# Binding a Strand Edge on a 2'-5' RNA Ligase

How does a small protein hold a surface that mixes exposed backbone, hydrophobic side chains and charges of both signs? Every polar group it buries gives up water and needs a new partner, while every nonpolar patch asks for a matching shape. That is the problem at this site on the 2'-5' RNA ligase from Bacillales.

Here is the target: MQYFIGIVPPQKFTVRIIQFQNRWSNNRLQQVVEPHITVKAQGGLYPDLEWLQYVKKVCSSCSPFELSLTAPICIGDSVIGLGVRSQHLSELHTRIVKAVSPPPELIARYFELDSYLPHLTLGQTWWGLNAAELVEMQELARTELTPFPTWTATHLRVYTEIQPDRYVPYEDIALG

We start from this 70-residue minibinder: MSKNKKKLVILAVEAKIDGVTHKFKTLQPMKRSEIDDPKKLTKALTKELKELFEADVEVLKVEVIKELEQ

A model of the two together, with the target as the first chain:
Amino acid sequence: MQYFIGIVPPQKFTVRIIQFQNRWSNNRLQQVVEPHITVKAQGGLYPDLEWLQYVKKVCSSCSPFELSLTAPICIGDSVIGLGVRSQHLSELHTRIVKAVSPPPELIARYFELDSYLPHLTLGQTWWGLNAAELVEMQELARTELTPFPTWTATHLRVYTEIQPDRYVPYEDIALG
Amino acid sequence: MSKNKKKLVILAVEAKIDGVTHKFKTLQPMKRSEIDDPKKLTKALTKELKELFEADVEVLKVEVIKELEQ
Repeated sequence: MQYFIGIVPPQKFTVRIIQFQNRWSNNRLQQVVEPHITVKAQGGLYPDLEWLQYVKKVCSSCSPFELSLTAPICIGDSVIGLGVRSQHLSELHTRIVKAVSPPPELIARYFELDSYLPHLTLGQTWWGLNAAELVEMQELARTELTPFPTWTATHLRVYTEIQPDRYVPYEDIALG
Repeated sequence: MSKNKKKLVILAVEAKIDGVTHKFKTLQPMKRSEIDDPKKLTKALTKELKELFEADVEVLKVEVIKELEQ
């Protein structure tokens, strides 16, 4: 059983993301998890939940903050996602990683700290897309998902793995 | 067909985006002239990332990791 922590975009935009993703029947990402922006990946978020109290302490000292989704970018050669613009998100990520204190090997494996690039995944090859479909998805998303939203994040969402490759909301933690 | 086609390349990138350093890989279409010239590659990537993130961008390092066949 694994956990990760994310931010959920505005519900009206989530609906548009899901409708957009449905164009690729081979895209299984929607069966894995809802649209989200990962703030803290799975590394160090163990089943005993001892980390949760420390994450909550970080969140209680962090005011709600503004962020925007931006144009799509291919990450590596396997992921297509919307970019994220925020002055506070990378700092929040770093504070949560420090509070969890995962081993350096997990920080590297999950692309955290200096390798953290915030994004909202639209699709990836692991869940059924091929490289040509990533490029196609990028081109269509540039026009069909505009305007990209700007909103205030007021909470983080903890996700729990209820079965292999299926994550559901576990708890929302207020900022501030 | 006389148009200069772009080639898909995987780039390893270290960049400051709104003052925060990010290290990542990205698949990007690039012209041959950009692939073969580090200054042109850096300029093209900087322009693309500024447009993508709508942010201040400084590319600190970029390398072509792989060129995909077309």

Every structure and every change in binding we discuss is computed, not measured.

The binder's second strand pairs with target Cys74 and Gly76, and its second helix lies against target Ala71 and Ile73. Throughout, residues numbered below 70 are the binder's, and the rest are the target's. Each candidate is built on, and compared with, the best so far, our working design.

## The paired strand

We begin with p.Lys25Asp, which makes the design a far poorer predicted binder. Lys25 shares a backbone hydrogen bond with target Gly76, whereas the variant has no reliable placement. Aspartate offers the same backbone, so that contact doesn't explain the loss.

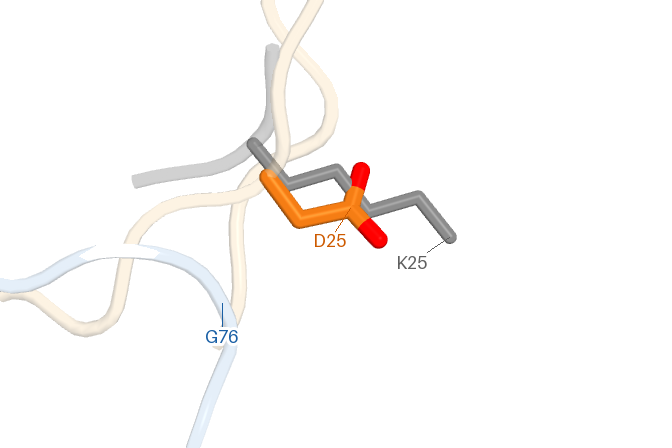
Here is p.Lys25Asp beside Gly76, with the old side chain gray, the new one orange and the target blue. Each close-up shows one of several predicted models, with close polar atoms joined by dashes; the text goes by what most predictions agree on, which may be fewer bonds.

Carrying p.Lys25Asp/p.Ala55Pro, the binder forms a much weaker modelled interaction. Ala55, in a loop, only grazes target Arg85, and the variant again cannot be placed with confidence. The aspartate suffices for that, so we learn little about proline.

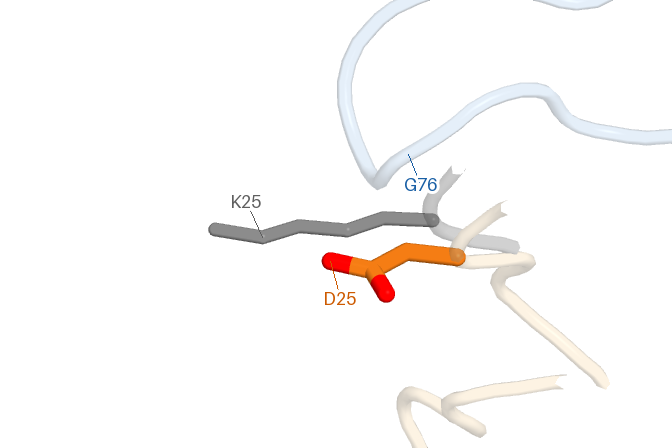
The p.Lys25Asp mutation of this pair appears with target Gly76.

## The helix and its neighboring strand

The interaction made by the p.Leu49Ala variant loses a great deal of predicted strength. Leu49, on the second helix, hardly reaches target Ile73, yet alanine leaves no dependable binding geometry. Perhaps leucine supports the binder's own fold.

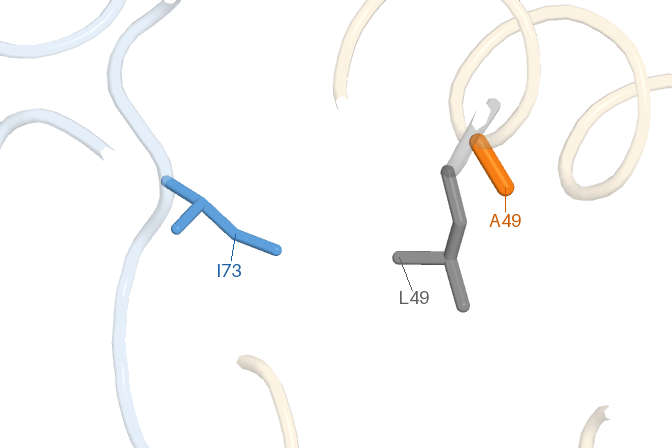
We see p.Leu49Ala near target Ile73.

After p.Leu49Lys, we expect a large loss in affinity, and the pose is again uncertain. Neither a small side chain nor a long charged one replaces leucine, which suggests a need for hydrophobic bulk.

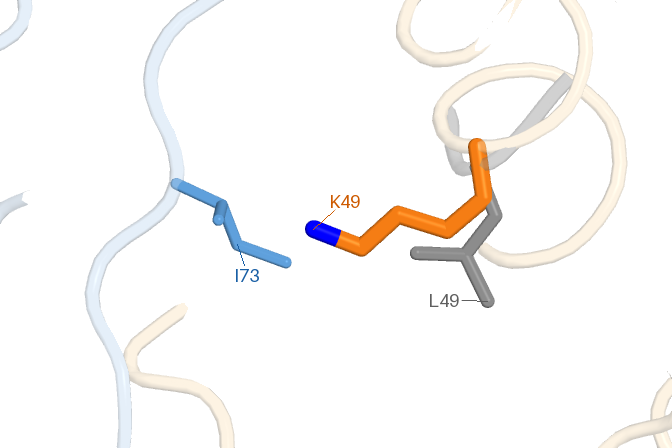
The p.Leu49Lys variant is overlaid on the earlier pose, near target Ile73.

Relative to the working design, p.His22Tyr/p.Leu52Val gives a better predicted binder, and we keep both mutations. Tyr22, on the second strand, trades histidine's hydrogen bond to the target's Tyr116 backbone for one to Ser90, and covers Pro118 as well as Leu117. Val52 retains the helix's backbone bonds to target Thr70 and Ala71. Some neighboring contacts fade, including Leu27's backbone bond to Cys74. The larger ring may compensate, but we cannot credit either mutation alone.

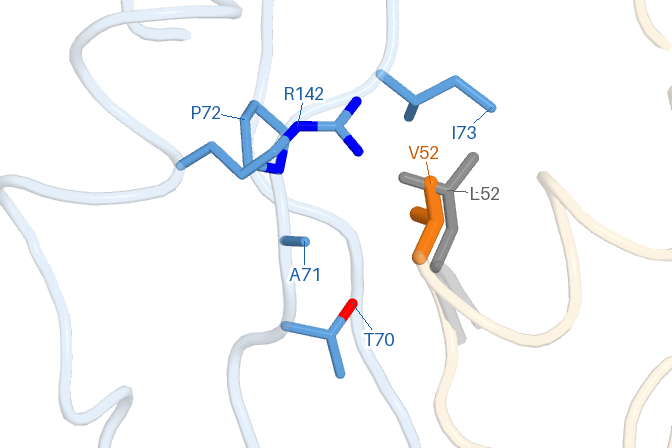
This view places p.Leu52Val among target Thr70, Ala71, Pro72, Ile73 and Arg142.

With p.Lys23Ala/p.Val52Ala, the binder forms a far weaker computed interaction. Position 23 loses its backbone bond to target Asp114, and position 52 its bond to Ala71. The salt bridge from binder Asp18 to Arg85 also goes, while Leu27 finds new contacts around target Val135. Trimming both side chains may let the binder shift.

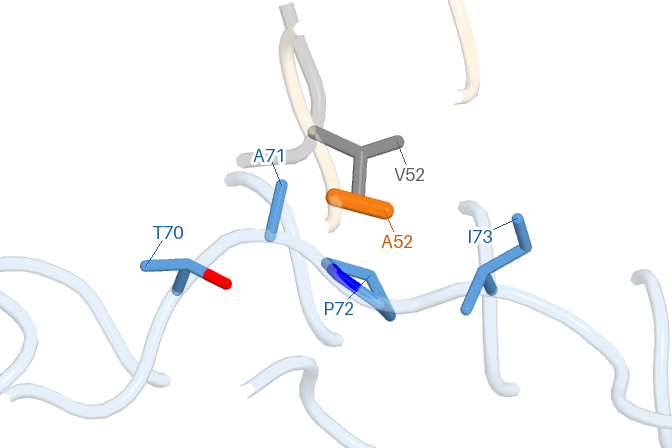
Target Thr70, Ala71, Pro72 and Ile73 accompany p.Val52Ala.

The interaction made by the p.Phe53Tyr variant gains predicted strength, so tyrosine joins the working design. Phenylalanine at this helix position only brushes several target residues. Tyrosine rests against Gly83 and makes a backbone hydrogen bond with Arg85, while binder Asp18 gains contacts with Arg85 and Gln87. Glycine leaves room for a ring, and better seating plausibly outweighs the contacts lost, including Tyr22's bond to Ser90.

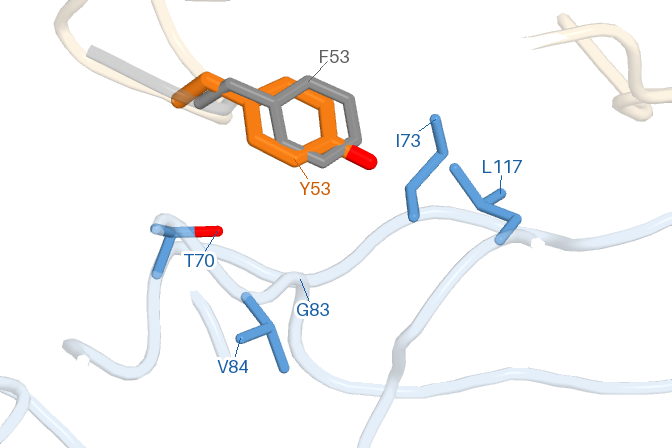
Here p.Phe53Tyr faces target Thr70, Ile73, Gly83, Val84 and Leu117.

After p.Lys25Phe/p.Glu48Lys, the binder shows a large predicted loss in affinity. The original residues supply a backbone bond to target Gly76 and a salt bridge from the helix to Arg142; the variant has no trustworthy pose. Charge repulsion is a possible cause, though phenylalanine may contribute.

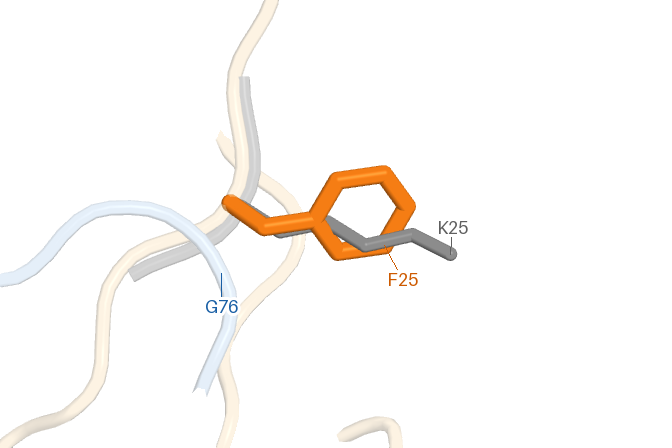
Superimposed on the earlier pose, p.Lys25Phe is shown with target Gly76.

Next, p.Glu51Leu/p.Tyr53Phe makes a poorer binder in the prediction. Position 51 stays marginal to the interface with either side chain. The ring at 53 exchanges its Gly83 and Arg85 contacts for target Leu117, consistent with undoing the earlier tyrosine gain.

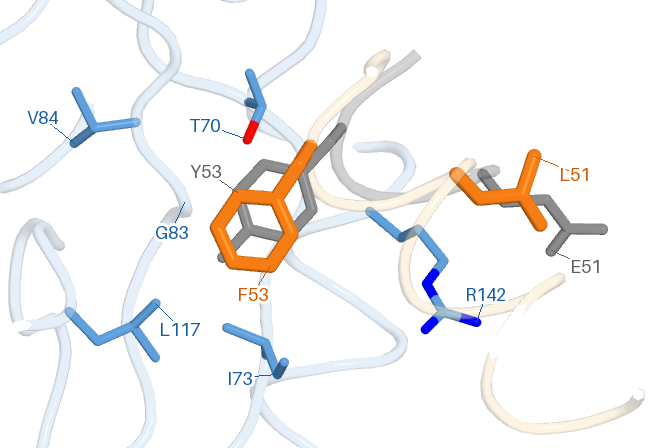
We see p.Glu51Leu/p.Tyr53Phe with target Thr70, Ile73, Gly83, Val84, Leu117 and Arg142.

Carrying p.Leu27Met/p.Tyr53Arg, the binder is expected to interact much more weakly. Leu27 normally lies against target Cys74 and Asp77, and Tyr53 against Gly83, but this variant cannot be positioned reliably. A flexible cation near target Arg85 may be a poor substitute for a ring, although this pair doesn't isolate it.

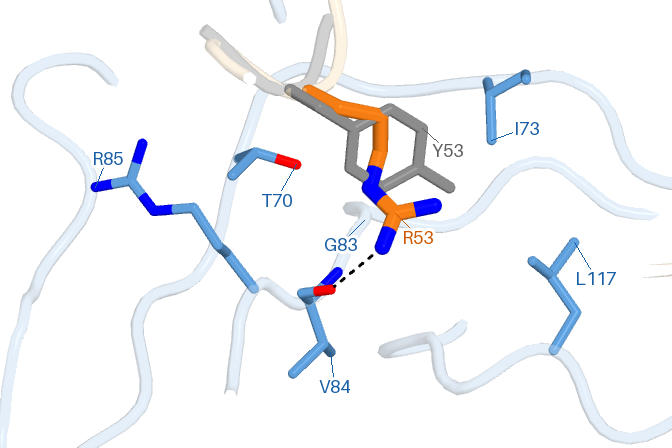
The p.Tyr53Arg mutation appears among target residues including Ile73, Gly83, Arg85 and Leu117.

The modelled interaction of the p.Glu48Lys/p.Tyr53Phe variant loses strength. Lys48 puts a positive charge beside target Arg142, where there was a salt bridge. Phe53 still meets Gly83 but lacks the bond to Arg85. Either change could account for the cost.

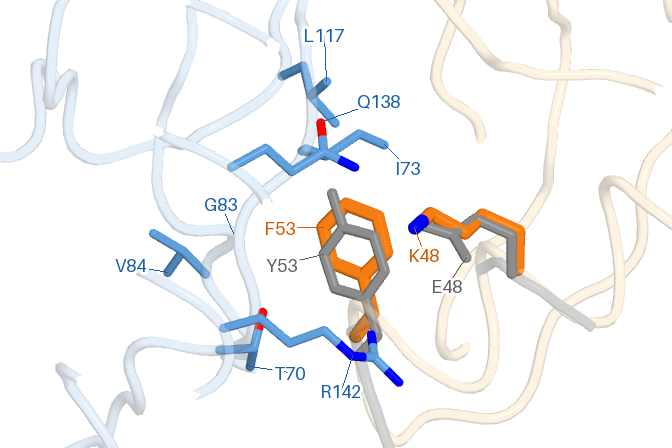
This is p.Glu48Lys/p.Tyr53Phe with target residues including Gly83, Leu117, Gln138 and Arg142.

## Along the binder's sheet

We return to p.Lys25Asp, and predicted affinity now roughly equals that of the working design. The backbone bond to target Gly76 survives. The same mutation is very costly in the starting design, so the changes adopted since may make the interface more tolerant.

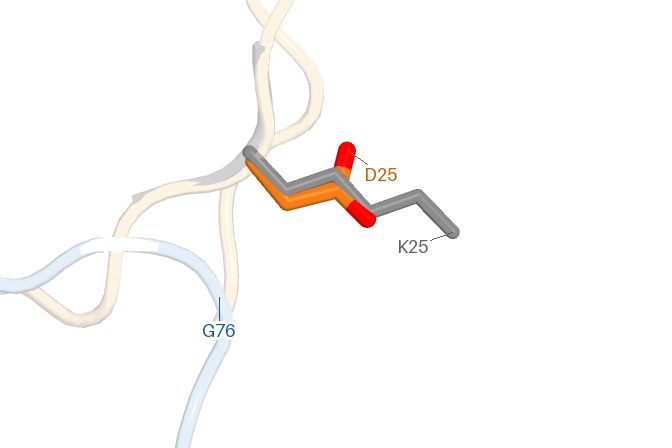
Target Gly76 is drawn beside p.Lys25Asp.

Relative to the working design, p.Lys25Glu yields an essentially equivalent predicted binder. Glutamate also preserves the Gly76 bond, as fits a contact made by the backbone. We stay with lysine.

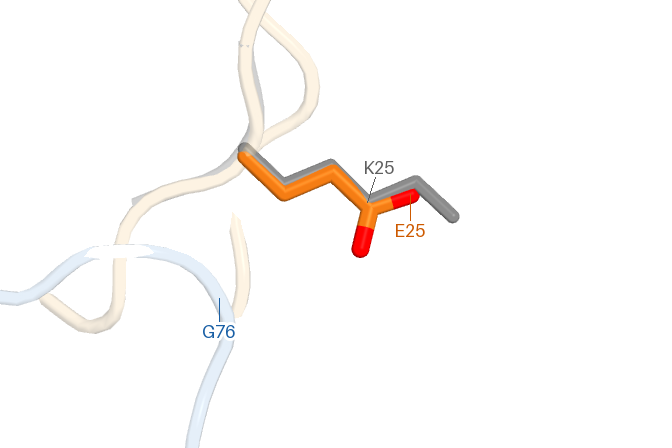
Here p.Lys25Glu sits beside target Gly76.

Carrying p.Tyr22Phe/p.Glu48Ala, the binder forms a computed interaction that about matches the working design's, and neither mutation is adopted. Phe22 still covers target Leu117 and Pro118, suggesting that the ring matters more than its hydroxyl. Ala48 gives up the Arg142 salt bridge, which appears dispensable in this combination.

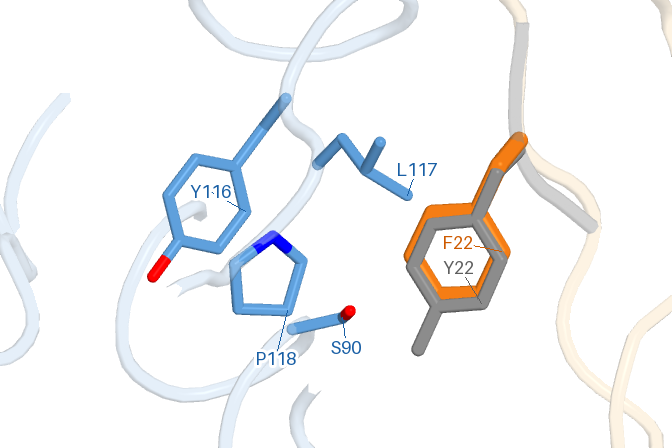
Target Ser90, Tyr116, Leu117 and Pro118 surround p.Tyr22Phe.

The interaction made by the p.Ile10Leu/p.Phe24Asn variant loses much of its predicted strength. On the first strand, Leu10 keeps contact with target Asp77 and adds Gly76; Asn24, like phenylalanine, touches Leu117. Those contacts hardly explain the drop, though putting a polar amide against a hydrophobic surface may be costly.

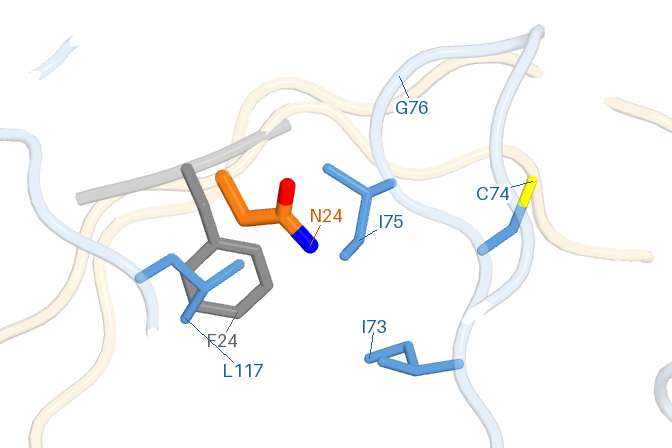
We see p.Phe24Asn with target Ile73, Cys74, Ile75, Gly76 and Leu117.

After p.Leu8Arg/p.Leu27Met, the binder shows a predicted gain in affinity, and both mutations go forward. Met27 preserves leucine's packing with target Cys74 and Asp77 and its backbone bond to Gly76. Arg8, on the first strand, only skims Ala131 and Val135, where leucine pressed against Val135. The contacts don't account for the gain, and we cannot assign it to either mutation.

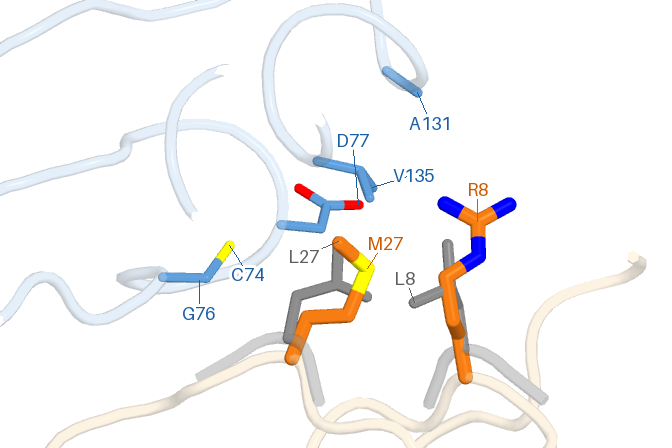
The p.Leu8Arg/p.Leu27Met pair appears with target Cys74, Gly76, Asp77, Ala131 and Val135.

Against this working design, p.Lys23Gly/p.Thr26Asp makes a far poorer predicted binder. Position 23 remains peripheral, but Asp26 loses threonine's hydrogen bond to the target's Cys74 backbone. Binder Val52 also loses its backbone bonds, and Tyr53 its Gly83 packing. A charge beside the paired backbone, a strand loosened by glycine, or both could be responsible.

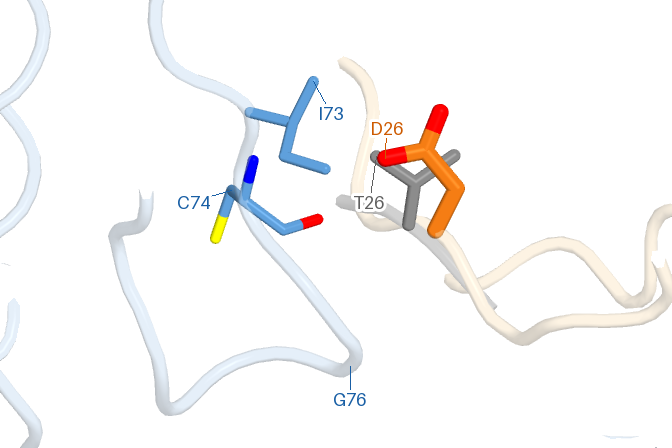
Here p.Thr26Asp lies near target Ile73, Cys74 and Gly76.

## The whole interface

The best design carries p.Leu8Arg/p.His22Tyr/p.Leu27Met/p.Leu52Val/p.Phe53Tyr and is predicted to bind far better than the start, with a confidently modelled interface.

Its sequence is: MSKNKKKRVILAVEAKIDGVTYKFKTMQPMKRSEIDDPKKLTKALTKELKEVYEADVEVLKVEVIKELEQ

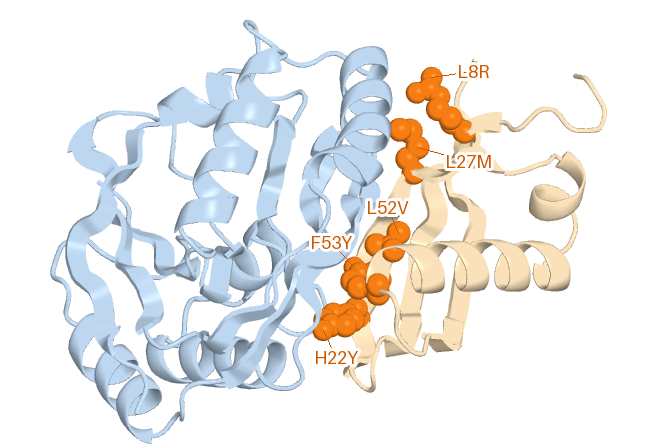
The complex shows the target in pale blue and the binder in pale orange, with side chains changed from the start as orange spheres.

So what does this target want? The predictions favor a strand paired with target Gly76 through binder positions 25 and 27, with threonine at 26 bonding to the Cys74 backbone. They favor aromatic rings at 22 and 24 over target Leu117, and methionine at 27 together with arginine at 8. On the helix, they favor valine at 52 by target Thr70 and Ala71, tyrosine at 53 against Gly83, and leucine at 49. Binder Asp18 and Glu48 complement target Arg85 and Arg142, though the latter bridge seems optional.

The predictions argue against alanine or lysine at 49 and against giving up Tyr53. With less certainty, because the mutations come in pairs, they discourage a polar residue at 24, aspartate at 26, lysine at 48 and alanine at 52. An acid at 25 is tolerated only in the improved design, so judge each mutation in the background that will carry it.